Engineer: The target is a Zn-ribbon domain-containing OB-fold protein from Nitrospirota: MARKKKEPRPDVVPFEIPDRIEMNYRYSYGGISPFFRAIKEEANLLGSRCARCKKTYLPPRINCSQCYRPTKWVPLGNEGTVITCTTVYYATSRFFSKTPFVCAYIRVDGADTLLLQNIILDDVTQARPGIRVRALFRPERKGEMADFYFVPV

The starting nanobody, numbered sequentially, is: EVQLVESGGGLVQPGGSLRLSCAASGFTFSRSEMAWFRQAPGKEREGVSGITIIAGETYYADSVKGRFTISSDNAKNTVYLQMNSLRPEDTAVYYCARTKNLGVLTIDPKTYDYWGKGTLVTVSS

Predicted complex (target, then binder):
């Protein structure tokens, strides 16, 4: 009894359909919205402090990580010290500066935690732990981390 | 010690162009935030455009967006203002200004502490 051979399907030849998907979203930062509002509206770094543990968070936390009590908002200055850094030579995101740039963990004065942010230097080879930096806020701000960066003082 | 010297002003017809220069000395140019201001007779000094020298970030007053371009040349310690499509209402003395430390770019003259003597731009038929 001969098995019936299936006829081969015609080759499927792909064709390209140009298309574009564009979406708009509205969203909220929730309980840390005051931090981003301070960036957008006041060009200011707003931390949060646990009075019980005497620890100041930047980026802010709604609750203390040690005692879990609610924190209170505290304005901070815009100067700090680089704790660790690296130079980025390739970037694919629109939210980063052109390459090369320095990405760093910065301790802003008055904070007990570190803030991850870009540093713009005229000479990237001078980026090292211990350099003093200051925040510069872009003139048109959307309420996001890309609204500011650090430069040497 | 700090010196800001503007040049490039003059008389130009409406629709014309001028390029202003601000030569800077006596400070670390690359770590400065600088701006152009203007003052027409009988009016308050108003911000025109600003730049962070180290980052090249710029801003413009709404009245000049699309017509004026601020730039800098770090090798020459010079800030430029390219003014195109000039209008009679652009007539003013143009001032270059610098701040020591700026946490934000602004058009508020109170945040600037060193000023040039100005250069006159007249836009008239």
């Amino acid at each position: 009894m001969a098995r019936k051979k299936k006829e081969p399907r015609p080759d499927v030849v792909p064709f390209e359909i140009p298309d574009r998907i564009e979406m708009n979203y509205r969203y909220s930062y929730g309980g840390i919205s005051p931090f981003f509002r301070a960036i957008k509206e006041e060009a200011n770094l707003l931390g949060s402090r646990c009075a019980r543990c005497k620890k100041t968070y930047l980026p802010p936390r709604i609750n203390c990580s040690q005692c879990y009590r609610p924190t209170k908002w505290v304005p901070l200055g815009n100067e700090g010290t680089v704790i660790t850094c690296t130079t980025v030579y390739y970037a694919t995101s629109r939210f980063f500066s052109k390459t090369p740039f320095v990405c760093a963990y910065i301790r802003v004065d008055g904070a007990d935690t570190l803030l991850l942010q870009n540093i713009i230097l005229d000479d990237v080879t001078q980026a090292r732990p211990g350099i003093r930096v200051r925040a510069l806020f872009r003139p048109e701000r959307k309420g996001e981390m890309a609204d500011f960066y650090f430069v040497p003082v | 010690e700090v010196q800001l010297v503007e040049s490039g002003g003059g008389l130009v017809q409406p629709g014309g162009s001028l390029r202003l220069s601000c030569a800077a000395s006596g400070f670390t140019f690359s770590r400065s935030e600088m701006a152009w201001f203007r003052q027409a007779p009988g009016k308050e000094r108003e911000g025109v455009s600003g730049i962070t020298i180290i980052a090249g970030e710029t801003y413009y007053a709404d009245s000049v967006k699309g017509r004026f371009t601020i730039s800098s040349d770090n090798a020459k310690n010079t800030v430029y203002l390219q003014m195109n499509s000039l209008r009679p209402e652009d007539t003013a003395v143009y001032y270059c200004a610098r701040t020591k430390n700026l946490g934000v770019l602004t058009i508020d003259p109170k945040t600037y502490d060193y000023w040039g003597k100005g250069t006159l731009v007249t836009v008239s038929s």

Analyst: All structures and binding outcomes here are predicted, not measured.

Engineer: What do R31W and L102D do to the nanobody?

Analyst: The design ranks far worse. In CDR1, R31 hydrogen-bonds to the target's R134 and V153, while L102 in CDR3 has no regular partner. The edited nanobody cannot be placed reliably, so neither edit can be singled out.

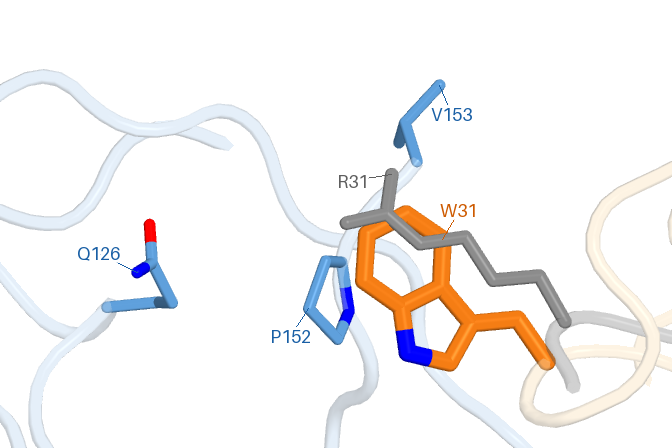
R31W near the target's Q126, P152 and V153, with the old side chain gray, the new one orange and target residues blue. Only one of the repeated predictions is pictured each time, with dashes for its possible hydrogen bonds; the text follows the consensus of the predictions, so the two can differ.

Engineer: How about E33I with A55V?

Analyst: The modelled interaction gets weaker. In CDR1, E33 forms a salt bridge with the target's R134, which uncharged isoleucine cannot, and I33 only grazes the target's L136. In CDR2, V55 still rests against the target's I120 and Y149, but its neighbours I54 and E57 lose some packing. Either edit could be responsible.

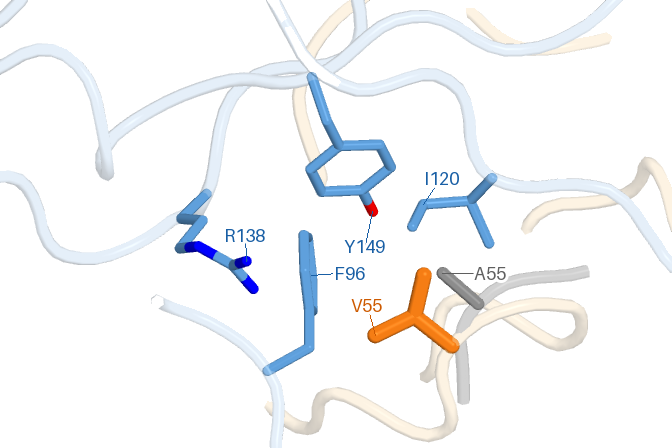
A55V with the target's F96, I120, R138 and Y149.

Engineer: And E57T with L102E?

Analyst: That ranks far worse, with no dependable binding geometry. E57 pairs with the target's R138 and lies against its Y149. Threonine is shorter and uncharged, a plausible cause, though L102E may contribute.

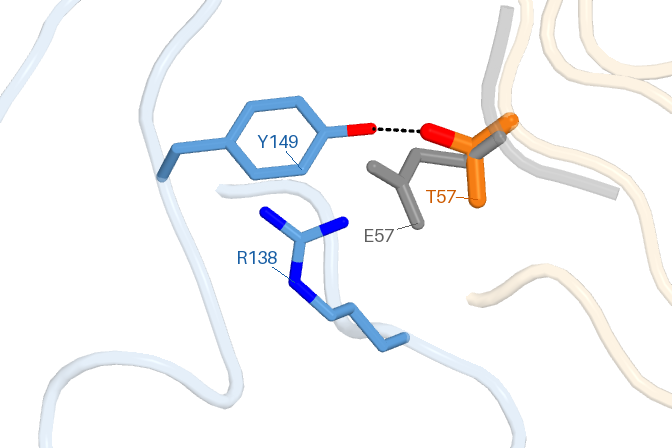
E57T beside the target's R138 and Y149.

Engineer: What about I54F with G103L?

Analyst: They are predicted to be strongly deleterious. I54 nestles among the target's L121, D122, V151 and P152, and G103 in CDR3 makes a backbone hydrogen bond with the target's F137. Added bulk could crowd either spot, but the new placement is too uncertain to tell.

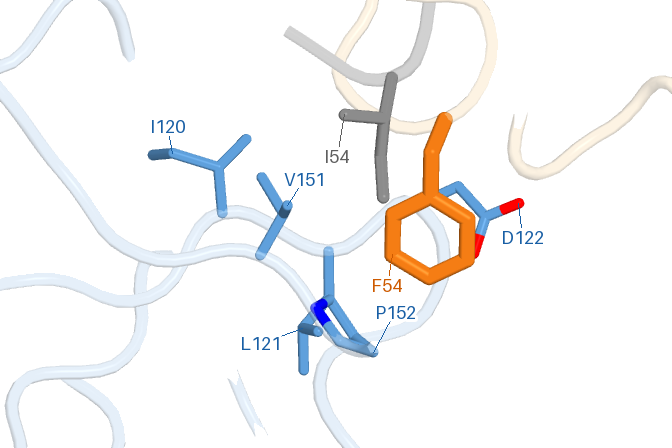
I54F among the target's I120, L121, D122, V151 and P152.

Engineer: What does R31I do alone?

Analyst: It ranks worse. The backbone bond to the target's R134 survives, but the bond to its V153 backbone goes, as does the salt bridge from framework K65 to the target's E140. Arginine's long, polar side chain seems useful here.

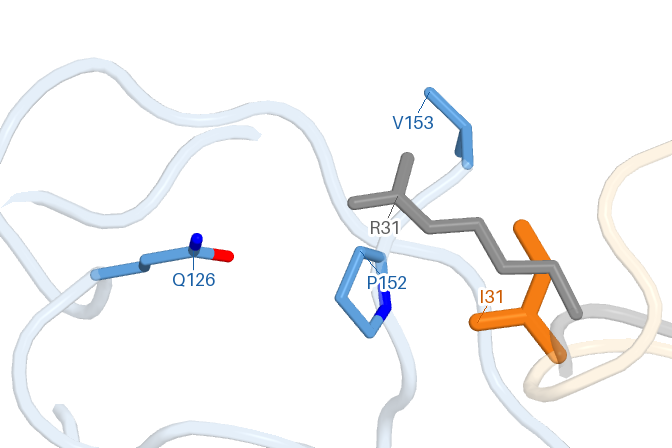
R31I near the target's Q126, P152 and V153.

Engineer: Y59Q together with V104S?

Analyst: The modelled interaction gets much weaker, and no trustworthy arrangement emerges. Y59 in CDR2 covers the target's P139, and V104 in CDR3 sits against its A43 and F137. Both edits put small or flexible polar groups at hydrophobic contacts, which may explain the loss.

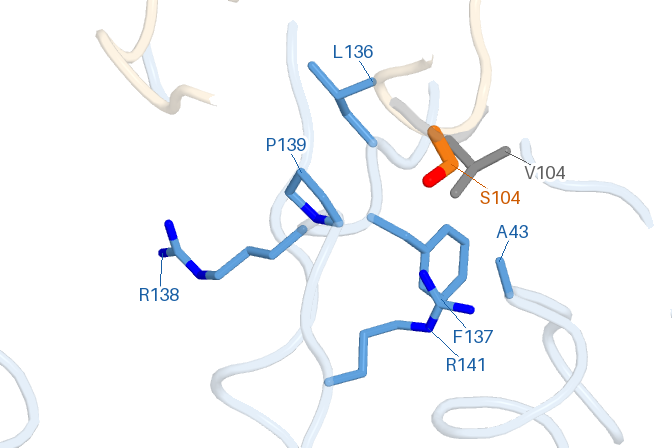
V104S with the target's A43, L136, F137, R138, P139 and R141.

Engineer: And Y59F with L105F?

Analyst: The pair is predicted to be neutral, so the starting nanobody remains the baseline. Both phenylalanines meet the target's P139, as the old residues do. The tyrosine hydroxyl looks dispensable here, and CDR3 position 105 appears to accept a ring.

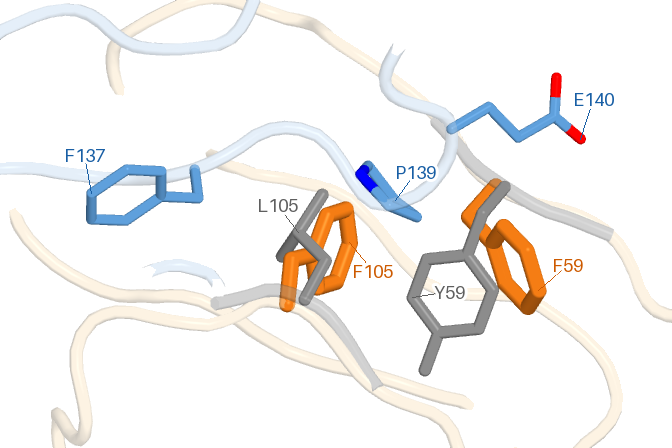
Y59F and L105F near the target's F137, P139 and E140.

Engineer: What happens with T52A and T111D?

Analyst: The design ranks better and becomes the baseline. In CDR2, alanine gives up T52's hydrogen bond to the target's Y149 and only brushes that residue and L136. However, the binder's E57 now hydrogen-bonds to Y149, and its L105 gains a backbone bond with the target's F137. A smaller residue may let the loops settle, but CDR3 position 111, which makes no lasting contact before or after, could also matter.

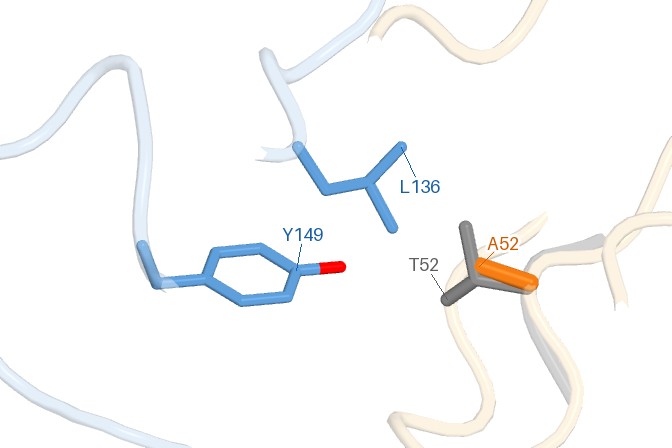
T52A beside the target's L136 and Y149.

Engineer: How does E33T with Y59S fare?

Analyst: It ranks worse than the new baseline. T33 loses the salt bridge to the target's R134, S59 hardly reaches its P139, and the binder's V104 slips off the target's F137. Losing the ring at 59 is a plausible cause, though it isn't isolated.

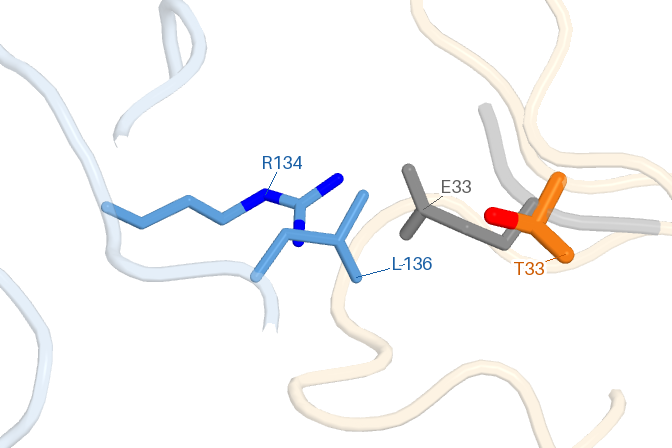
E33T near the target's R134 and L136.

Engineer: I54T with Y59W?

Analyst: The prediction is deleterious. T54 keeps the target's L121 and V151 and bonds to D122 through the backbone, but lets go of P152. W59 still covers the target's P139, while the binder's S30 loses its bond to D122. Threonine may be too small and polar for this largely hydrophobic patch, or tryptophan too bulky.

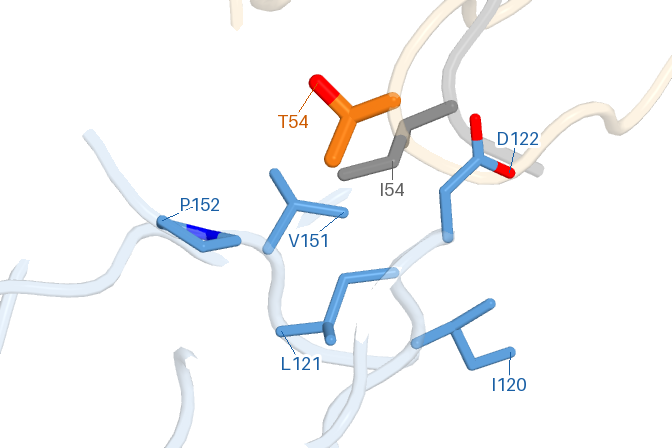
I54T among the target's I120, L121, D122, V151 and P152.

Engineer: What about L102I with G103E?

Analyst: The modelled interaction gets weaker. I102 gains a backbone bond to the target's R134, and E103 reaches the target's N78 while keeping its bond to F137. But the binder's V104 loses contact with F137, so a long side chain at 103 may displace the loop.

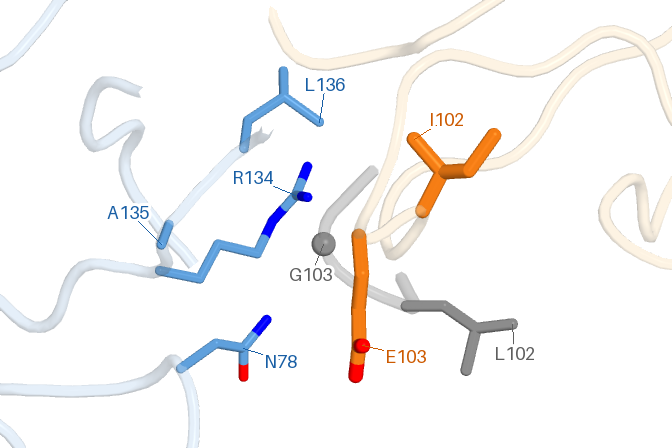
L102I and G103E with the target's N78, R134, A135 and L136.

Engineer: And E57P alone?

Analyst: It ranks far worse. Proline loses both the salt bridge to the target's R138 and the hydrogen bond to its Y149, and the binder's S30 and I54 shed contacts too. Together with the E57T design, this suggests the glutamate is an anchor, although proline may also distort the backbone.

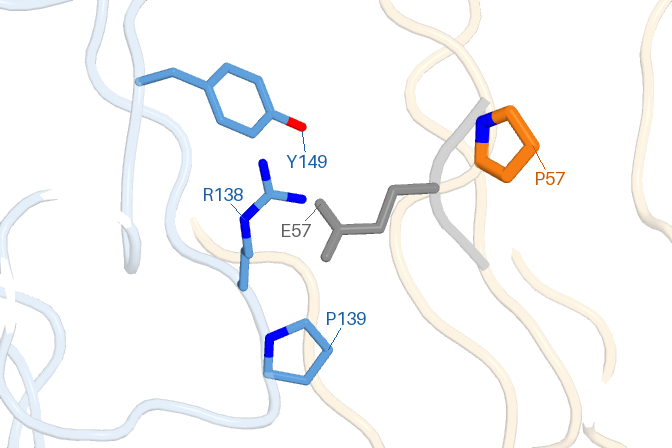
E57P near the target's R138, P139 and Y149.

Engineer: R31A with G103S?

Analyst: That is predicted to be deleterious. In this baseline R31 leans on the target's P152, whereas A31 offers only a backbone bond to its R134. S103 preserves the backbone bond to the target's F137, but the binder's V104 again comes away from that residue.

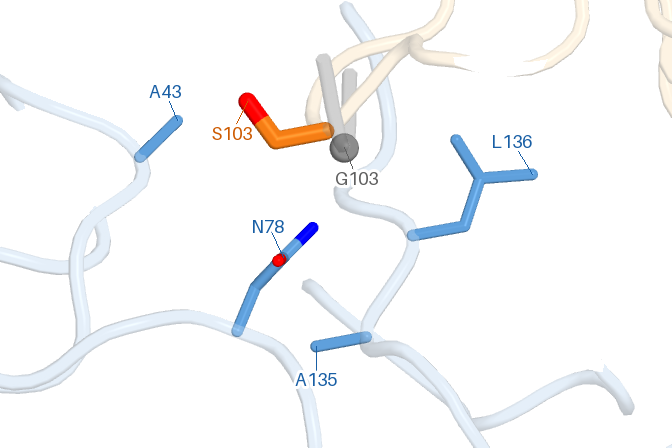
G103S with the target's A43, N78, A135 and L136.

Engineer: How about R31M with V104L?

Analyst: The modelled interaction gets much weaker. M31 does contact the target's R134, P152 and V153, but L104 merely skims A43, F137 and nearby target residues that surround valine's snug seat. The binder's S30 and I54 also lose the target's D122. Leucine may fit poorly, though the loss of arginine could share the blame.

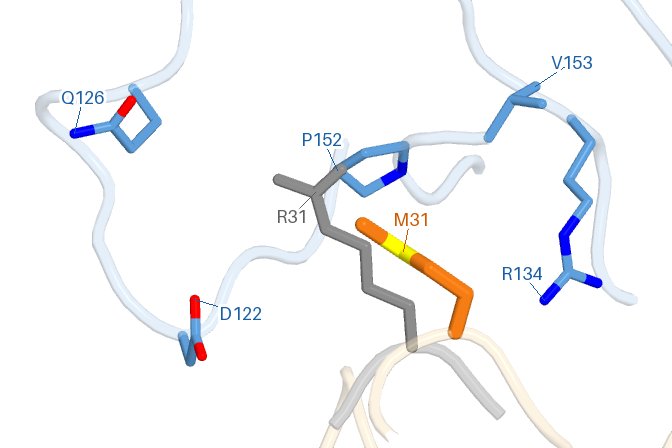
R31M near the target's D122, Q126, R134, P152 and V153.

Engineer: What does G103S do by itself?

Analyst: It ranks about the same, and the baseline stays. The backbone bond to the target's F137 holds, so a small side chain seems tolerated. That points to R31A as the likelier cost in their paired design.

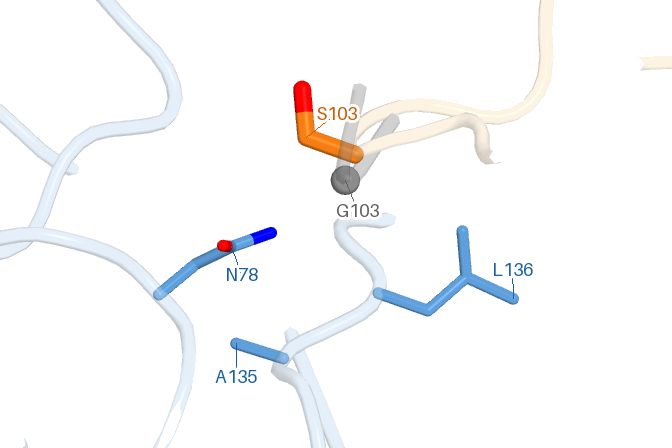
G103S beside the target's N78, A135 and L136.

Engineer: And L102I by itself?

Analyst: It is predicted to be beneficial and joins the baseline. I102 only grazes the target's N78, and the binder's Y59 gains contact with the target's E140, which hardly explains the gain. The result does implicate G103E in the earlier pairing.

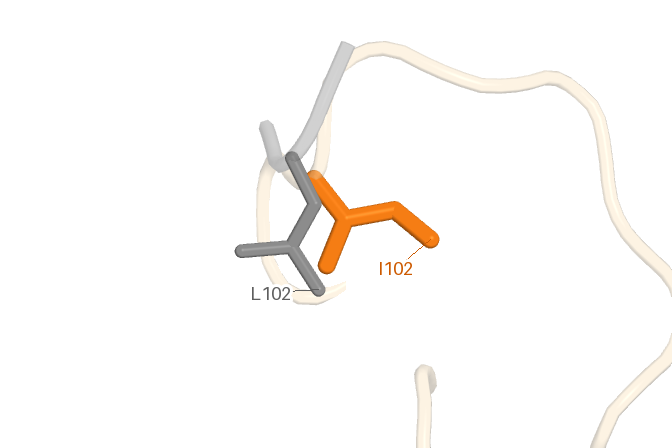
L102I, with no target residue close enough to be drawn.

Engineer: What about E33I with I102D?

Analyst: The design ranks better, and both edits are kept. I33 gives up the salt bridge to the target's R134, while D102 bonds to R134 through the backbone. The binder's A52 and E57 gain packing against the target's L136 and Y149 respectively, though its S30 and R31 lose the target's D122. Perhaps aspartate also offsets the lost negative charge. I33 and D102 each appear in an earlier losing design, so context or partner edits evidently matter.

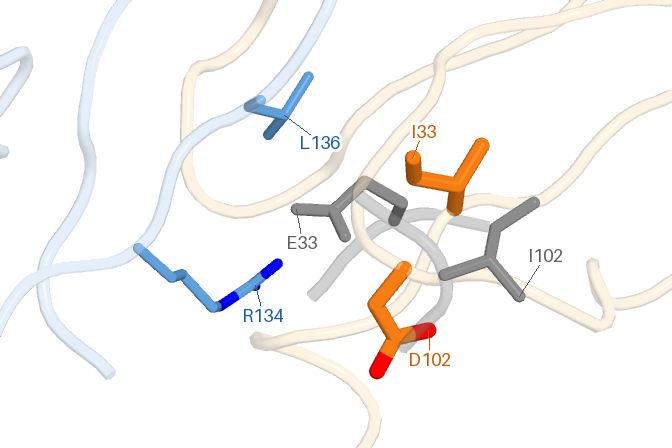
E33I and I102D with the target's R134 and L136.

Engineer: Which design is best overall?

Analyst: That one, carrying E33I, T52A, L102D and T111D relative to the start. It ranks far better than the starting nanobody, with a confidently predicted interface: EVQLVESGGGLVQPGGSLRLSCAASGFTFSRSIMAWFRQAPGKEREGVSGIAIIAGETYYADSVKGRFTISSDNAKNTVYLQMNSLRPEDTAVYYCARTKNDGVLTIDPKDYDYWGKGTLVTVSS

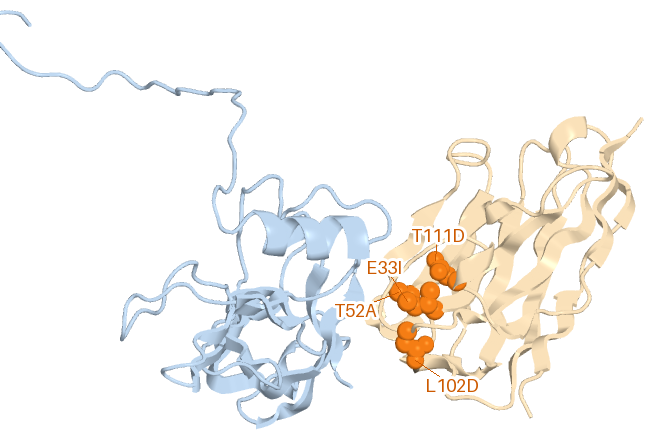
The final complex, target pale blue and binder pale orange, with side chains that differ from the start as orange spheres.

Engineer: What does this target want from a binder?

Analyst: The predictions favor CDR3 running along the target's R134 to F137 strand, held by backbone bonds from binder positions 102, 103 and 105. That goes with glycine or serine at 103, valine at 104 against the target's A43 and F137, and a hydrophobic residue at 105 over its P139.

In CDR2, they favor glutamate at 57 for the target's R138 and Y149, isoleucine at 54 for its V151 and P152, and tyrosine or phenylalanine at 59 for its P139. Alanine suits 52 and 55 in the best design. In CDR1, they favor arginine at 31, by the target's C-terminus, while the salt bridge from 33 appears dispensable alongside D102.

They disfavor replacing the binder's R31 or E57. Bulk at 103, substitutions at 54 or 104, and nonaromatic polar residues at 59 also look best avoided, though that evidence comes from paired edits.